# Reading the interface of a helical minibinder

The surface our binder covers on 6-carboxy-5,6,7,8-tetrahydropterin synthase from Streptosporangiaceae takes in both ends of the target chain: an arginine-rich N-terminal stretch and a largely nonpolar C-terminal helix and tail, along with a nearby loop and strand. The binder is an 84-residue miniprotein with three helices.

Target sequence: MPVRGERTTRVFTTVFTRQFCASHQVPYLPGELAQLHGHTWRVSLTVAGPSLDAHGLLVDEAAFAASMGGFISTRLDHSTMVGAGDPFTPILDAHGKKLFVFGSDYDGAAWPTSQALALMLAHHGHGWLAAASDRKDVLLASVTVHTTEDVTATWHNPTLLPALTFTR

Starting binder sequence: RNLLDEFDSVDDFADWMIEEFLEDAAEDGLTEGLSDEDIEEIAQYFRKNVAWLVSEGHPGEDIRVGMAIFMIVALTKVAEEKNQ

Here is the predicted structure of the unmutated complex.
Amino acid sequence: MPVRGERTTRVFTTVFTRQFCASHQVPYLPGELAQLHGHTWRVSLTVAGPSLDAHGLLVDEAAFAASMGGFISTRLDHSTMVGAGDPFTPILDAHGKKLFVFGSDYDGAAWPTSQALALMLAHHGHGWLAAASDRKDVLLASVTVHTTEDVTATWHNPTLLPALTFTR
Amino acid sequence: RNLLDEFDSVDDFADWMIEEFLEDAAEDGLTEGLSDEDIEEIAQYFRKNVAWLVSEGHPGEDIRVGMAIFMIVALTKVAEEKNQ
Repeated sequence: MPVRGERTTRVFTTVFTRQFCASHQVPYLPGELAQLHGHTWRVSLTVAGPSLDAHGLLVDEAAFAASMGGFISTRLDHSTMVGAGDPFTPILDAHGKKLFVFGSDYDGAAWPTSQALALMLAHHGHGWLAAASDRKDVLLASVTVHTTEDVTATWHNPTLLPALTFTR
Repeated sequence: RNLLDEFDSVDDFADWMIEEFLEDAAEDGLTEGLSDEDIEEIAQYFRKNVAWLVSEGHPGEDIRVGMAIFMIVALTKVAEEKNQ
């Protein structure tokens, strides 16, 4: 049986916020969304859990921030996000553009929608928590992607659905 | 190393969490004003959700965190309903 001793009546969150510039296209969408265009992307990753470590922290904030910030700066910032099935992908690659290819670099989604970006960032952040963190009592609760003042896409961790949907 | 491997059954895992979470909640006053029937109803929802999350393949550690939050939310919402 696991060792008892952690308090379970409180919920803590830590939000990691990053911003980057990238272009994308989703050519099967109507109108302007099909055009190659850019955003300043704002992303927020929320870690949640019921307990703090010996230092009073939910997670090693600097290490998580360095991992997520390093991934974003290296792979996404000043890039073009495209699908592997996009006819422009081989053309852009042949001209040496910095690409992040959905369906290849990340195979959990085929096209770079805001929802797919949230899912991909969730995969990366969850992977860091599982592999690099020794905290077993925290999870990545959500990833929010904001591309305009009016539109937000959010991935929620399914293990939080019971809490989010509880009604009597 | 999945926390689920420490238990003989999904029900044993759920009941272990329920016991721990309710003990902590009672110590902190979160069960004040709730009947045994209220608590049993919450425990039934808890068990159903644990079974569902296990069937979906989630690691036991993630389930434990999500269900800790569930317990806090459920106790709080039921207590608020009884104060109205």

Every structure and binding outcome here is computed, and none is measured. Each mutant is built on and compared with the reference, the best design so far. Target residues are always identified as such; all others belong to the binder.

## 1. E23G/L30D/V65H

Does binding survive E23G/L30D/V65H intact? No, it is predicted to weaken. Gly23 loses the salt bridge to target Arg4, while Asp30 trades packing on target Thr9 for salt bridges to target Arg4 and Arg7. Val65 rested on target Asp137, Val138 and Leu139, but histidine only grazes that region. The binder also shifts, and no single mutation can be blamed.

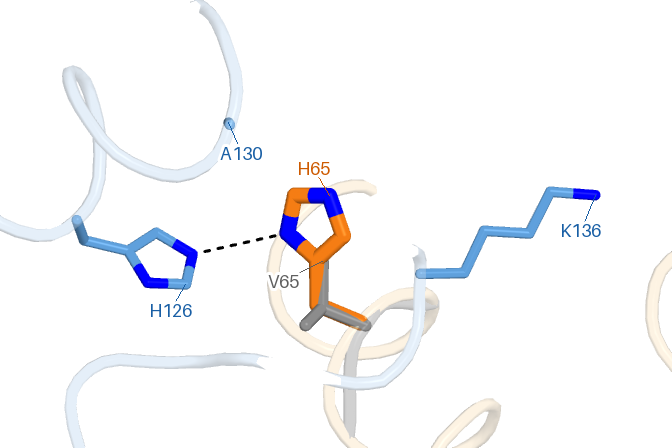
V65H near target His126, Ala130 and Lys136, with the old binder laid onto the new pose, the old side chain gray, the new one orange and target residues blue. Only one of the repeated predictions is pictured each time, with dashes for its possible hydrogen bonds; a bond that most other predictions lack is treated as absent in the text.

## 2. E23L

Does E23L do anything to binding at all? Not really, by prediction. Leucine gives up the salt bridge from helix 1 to target Arg4 and finds no lasting partner. Asp24 also pairs with that arginine, which may make Glu23 dispensable. We keep the starting design.

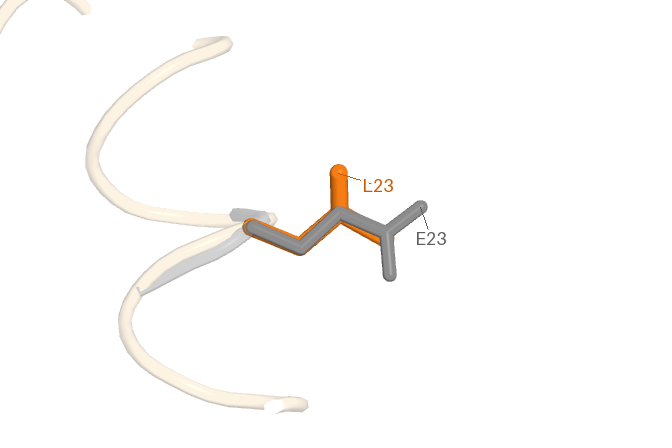
E23L, with the old binder laid onto the new pose and no target residue near enough to draw.

## 3. D62Q

Is it true that the D62Q mutant and the reference bind about equally? No, the mutant is predicted to bind better. Asp62, in helix 3, hardly reached the target. Glutamine hydrogen-bonds to the backbone of target Val138 and lies against target Leu139, although Val65 loses contact with the former. A longer side chain that can donate a hydrogen bond plausibly suits this site. This mutant becomes the reference.

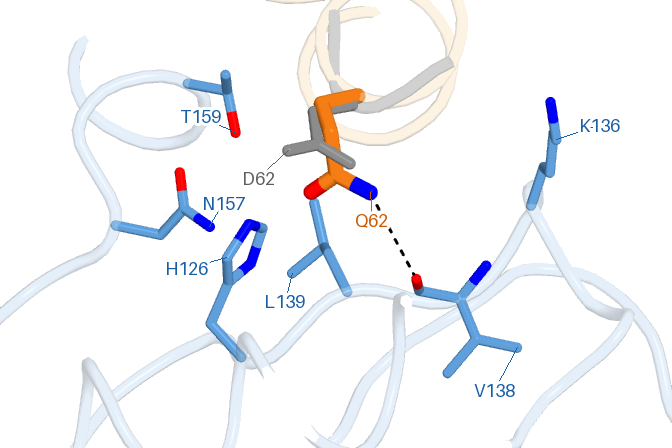
D62Q with target His126, Lys136, Val138, Leu139, Asn157 and Thr159.

## 4. F21T/G66E/E81D

Would you call F21T/G66E/E81D a stronger or weaker binder? Far weaker, in the prediction. In the reference, Phe21 rests on target Thr8, Glu81 pairs with target Arg168, and Gly66 skims target Leu139, Thr159 and Leu160. The mutant cannot be placed reliably. Glutamate may crowd the space beside position 66, but that mutation is not tested alone.

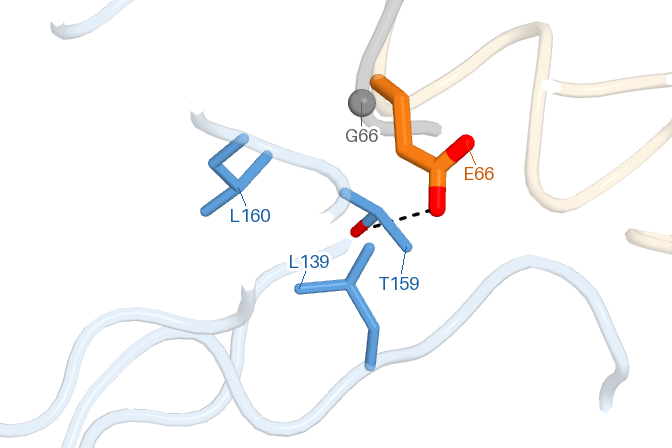
G66E with target Leu139, Thr159 and Leu160.

## 5. F21I/I63V/R64K

Does binding come through F21I/I63V/R64K intact? Yes, and it is predicted to improve. Ile21 packs against target Thr8 as phenylalanine did, position 63 still only brushes target Thr159, and Lys64 loses arginine's salt bridge to target Glu6. Helix 1 sheds some contacts and gains others, with Glu20 now against target Thr8 and Asp24 against target Thr9. It may sit better, though we cannot credit any one mutation. All three join the reference.

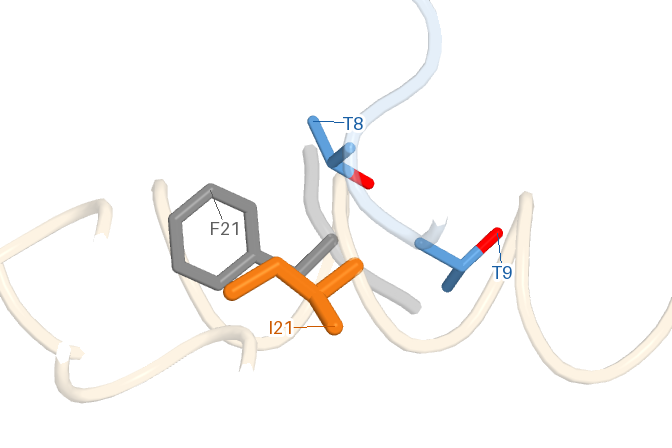
F21I with target Thr8 and Thr9.

## 6. F70W

Does F70W make any difference? Yes, predicted binding falls sharply. Phe70, in helix 3, nestles against target Pro162, Ala163 and Phe166. With tryptophan, no trustworthy complex emerges, perhaps because the larger ring does not fit this nonpolar patch.

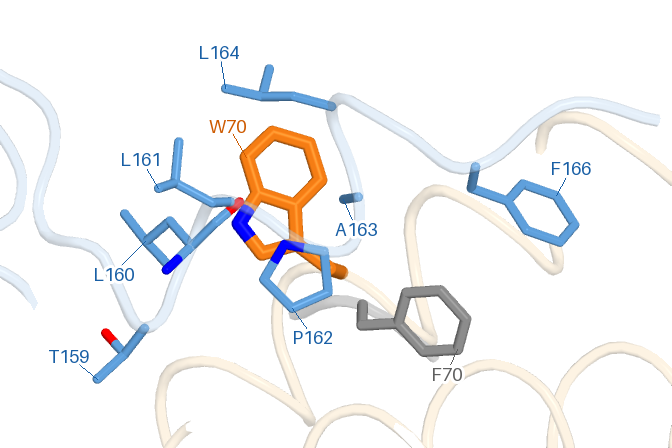
F70W with target Thr159 through Leu164 and Phe166.

## 7. E41Q

The E41Q mutant and the reference bind about equally: true or false? True, as modelled. The salt bridge from helix 2 to target Arg168 becomes a hydrogen bond. A neutral partner seems sufficient, possibly because Asp38 and Glu81 also pair with that arginine. The reference stays.

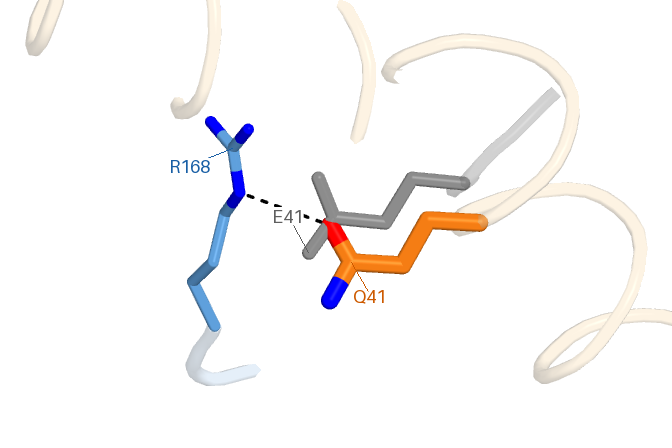
E41Q with target Arg168.

## 8. I72S

If we make I72S, is the binder stronger or weaker? Much weaker, by prediction. Ile72, in helix 3, leans on target Thr9, which serine scarcely reaches. Arg1 also loses its backbone hydrogen bond to target Lys136, and Glu20 its contact with target Thr8. Nonpolar bulk at position 72 probably helps seat the target's N-terminal stretch.

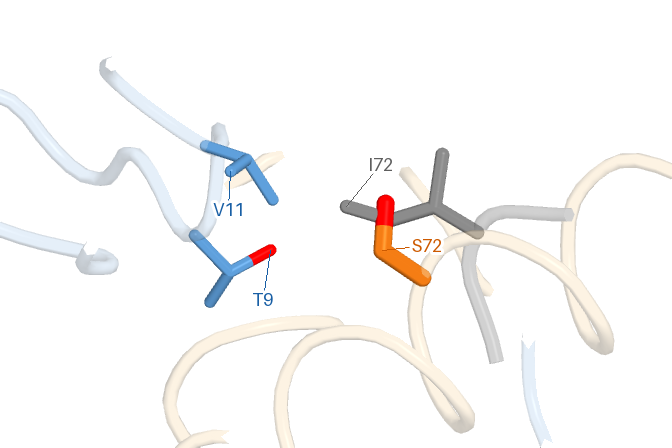
I72S with target Thr9 and Val11.

## 9. I21P

Does binding survive I21P intact? No, it is expected to weaken. Proline loses isoleucine's hold on target Thr8, and Glu20's packing and Asp24's hydrogen bond to that threonine's backbone go too. Lacking a backbone amide hydrogen, proline may distort helix 1.

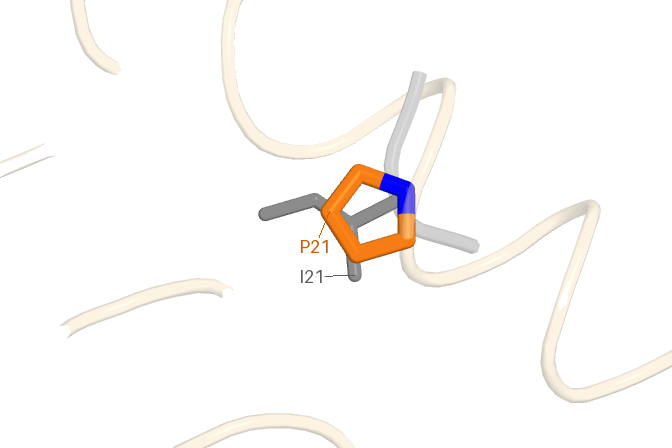
I21P, with the old binder laid onto the new pose and no target residue near enough to draw.

## 10. F70M

Does F70M do anything to binding? Yes, it greatly weakens it in the prediction. With the ring gone from target Pro162, Ala163 and Phe166, the binder has no dependable placement. Flexible methionine and bulky tryptophan both fare badly, suggesting that this site needs phenylalanine's shape as well as its nonpolar character.

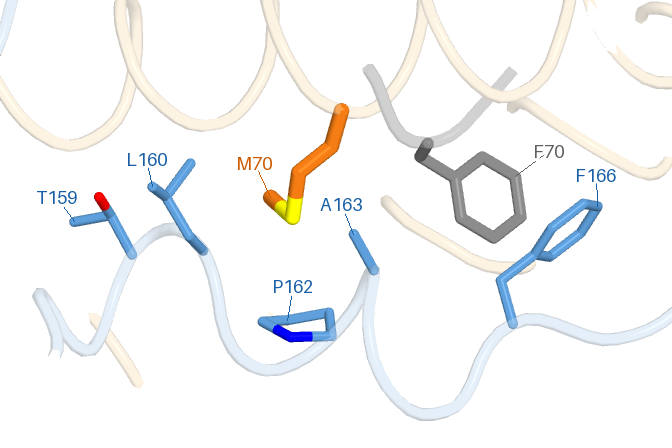
F70M with target Thr159, Leu160, Pro162, Ala163 and Phe166.

## 11. I21H/Y45E/K64Y

Is it true that I21H/Y45E/K64Y binds about as well as the reference? No, its predicted binding is worse. His21 loses the packing on target Thr8, and Glu45 only grazes target Phe166, where tyrosine rested. Position 64 remains marginal. The losses around target Thr8 resemble those of I21P, which hints at position 21 without isolating it.

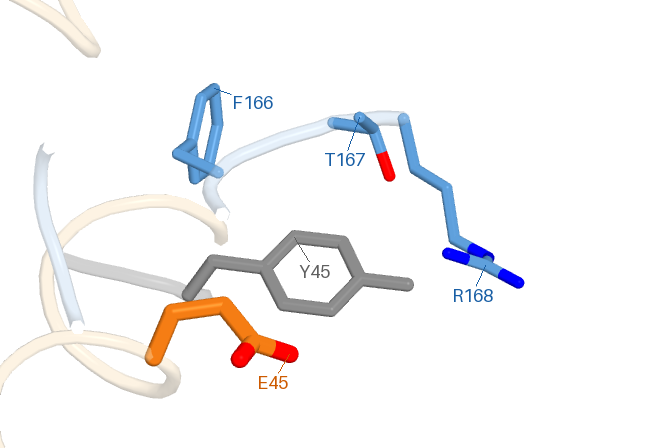
Y45E with target Phe166, Thr167 and Arg168.

## 12. L53N

Would L53N give a stronger or weaker binder? Weaker, as computed. Both side chains reach from helix 2 to target Thr159, so the contacts do not explain the loss. One possibility is the cost of shielding a polar amide from water.

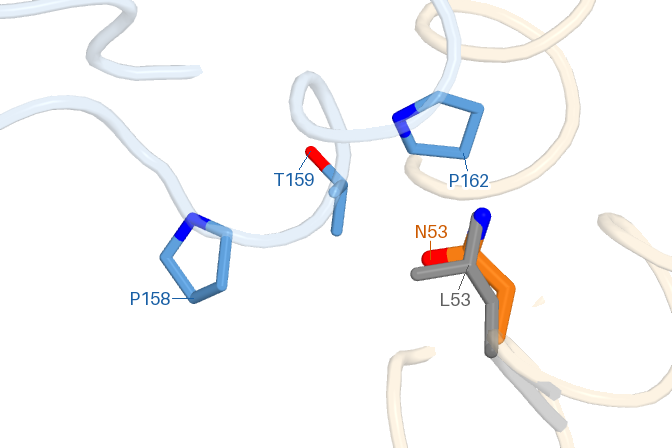
L53N with target Pro158, Thr159 and Pro162.

## 13. I72N

Does binding hold up under I72N? No, it is predicted to weaken. Asparagine replaces packing on target Thr9 with a hydrogen bond to its backbone, while Glu20 slips off target Thr8 and Gln62 off target Leu139. The loss is milder than with serine, but the new bond apparently cannot replace nonpolar packing.

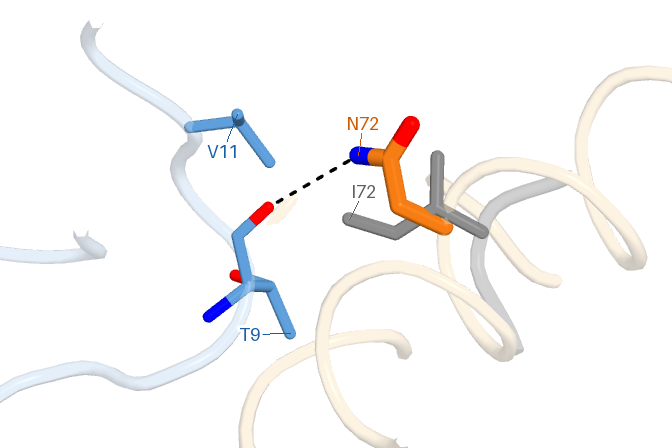
I72N with target Thr9 and Val11.

## 14. R1S/E20N/Y45E

Does R1S/E20N/Y45E change binding at all? Not really, the prediction is about level. Ser1 still hydrogen-bonds to target Lys136. Asn20 stays against target Arg4 but loses that salt bridge and the contact with target Thr8. Glu45 leaves target Phe166, and Glu81 loses its salt bridge to target Arg168. Unless the mutations offset one another, these lost contacts seem expendable. The reference is unchanged.

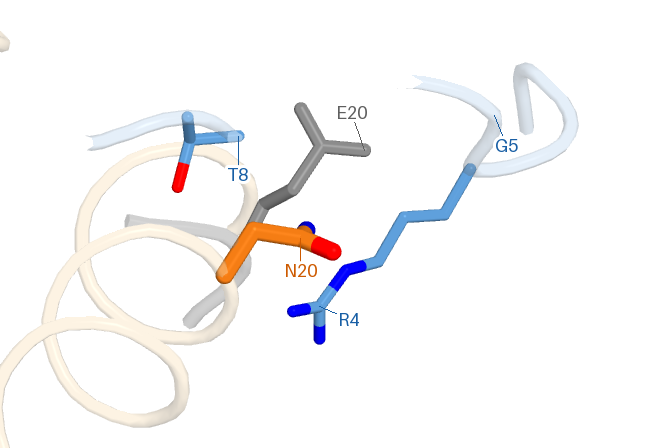
E20N with target Arg4, Gly5 and Thr8.

## 15. F7V/D24W/L53V

F7V/D24W/L53V and the reference bind about equally: true or false? False, the mutant is predicted to bind far worse. Val7 loses phenylalanine's packing on target Met1 and Pro2. Asp24 paired with target Arg4 and hydrogen-bonded to target Thr8, whereas tryptophan merely lies on target Thr9. Val53 keeps target Thr159 and adds target Pro162, and the binder shifts. Losing Asp24's polar network is a plausible cause, but any of the three may contribute.

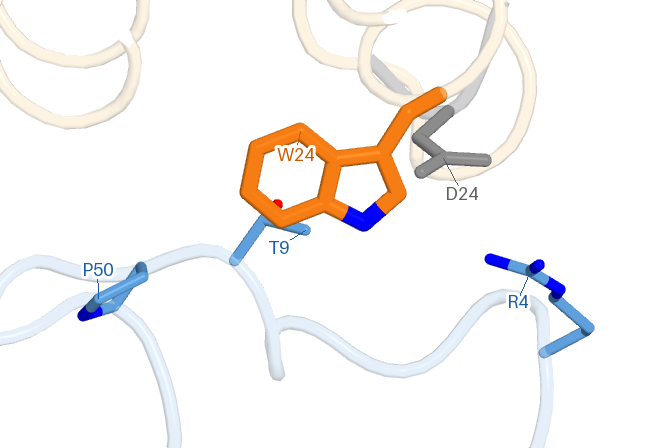
D24W with target Arg4, Thr9 and Pro50, the old binder laid onto the new pose.

## What the target asks for

The best design is mutant 5, carrying F21I/D62Q/I63V/R64K. Its interface is confidently modelled, and it is predicted to bind far better than the start.

Final binder sequence: RNLLDEFDSVDDFADWMIEEILEDAAEDGLTEGLSDEDIEEIAQYFRKNVAWLVSEGHPGEQVKVGMAIFMIVALTKVAEEKNQ

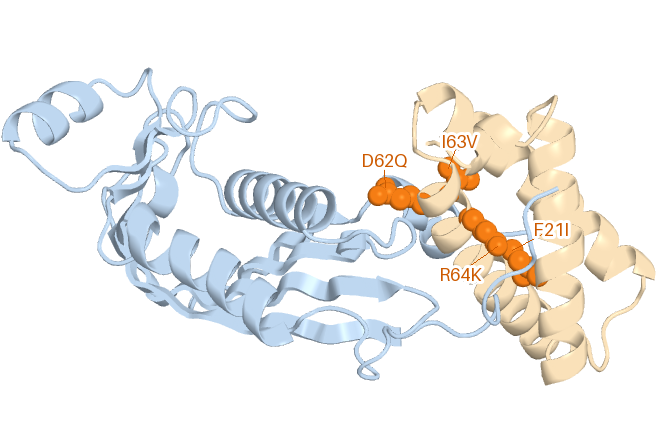
The final complex, with the target pale blue, the binder pale orange and side chains that differ from the start as orange spheres.

The predictions favor well-fitted nonpolar side chains at both ends of the target: Phe70 against target Pro162, Ala163 and Phe166, Leu53 against target Thr159, Ile72 against target Thr9, and Ile21 against target Thr8. They also favor Gln62, whose amide reaches the backbone of target Val138. Keeping Phe7, Asp24, Val65 and Gly66 looks prudent, though that evidence comes only from combined mutations.

The salt bridges from Glu20, Glu23 and Glu41 to the target's arginines appear more negotiable, perhaps because other acidic residues share those partners. What the predictions discourage is reshaping the side chain at position 70, putting polar residues at 53 or 72, and placing proline at 21 in helix 1.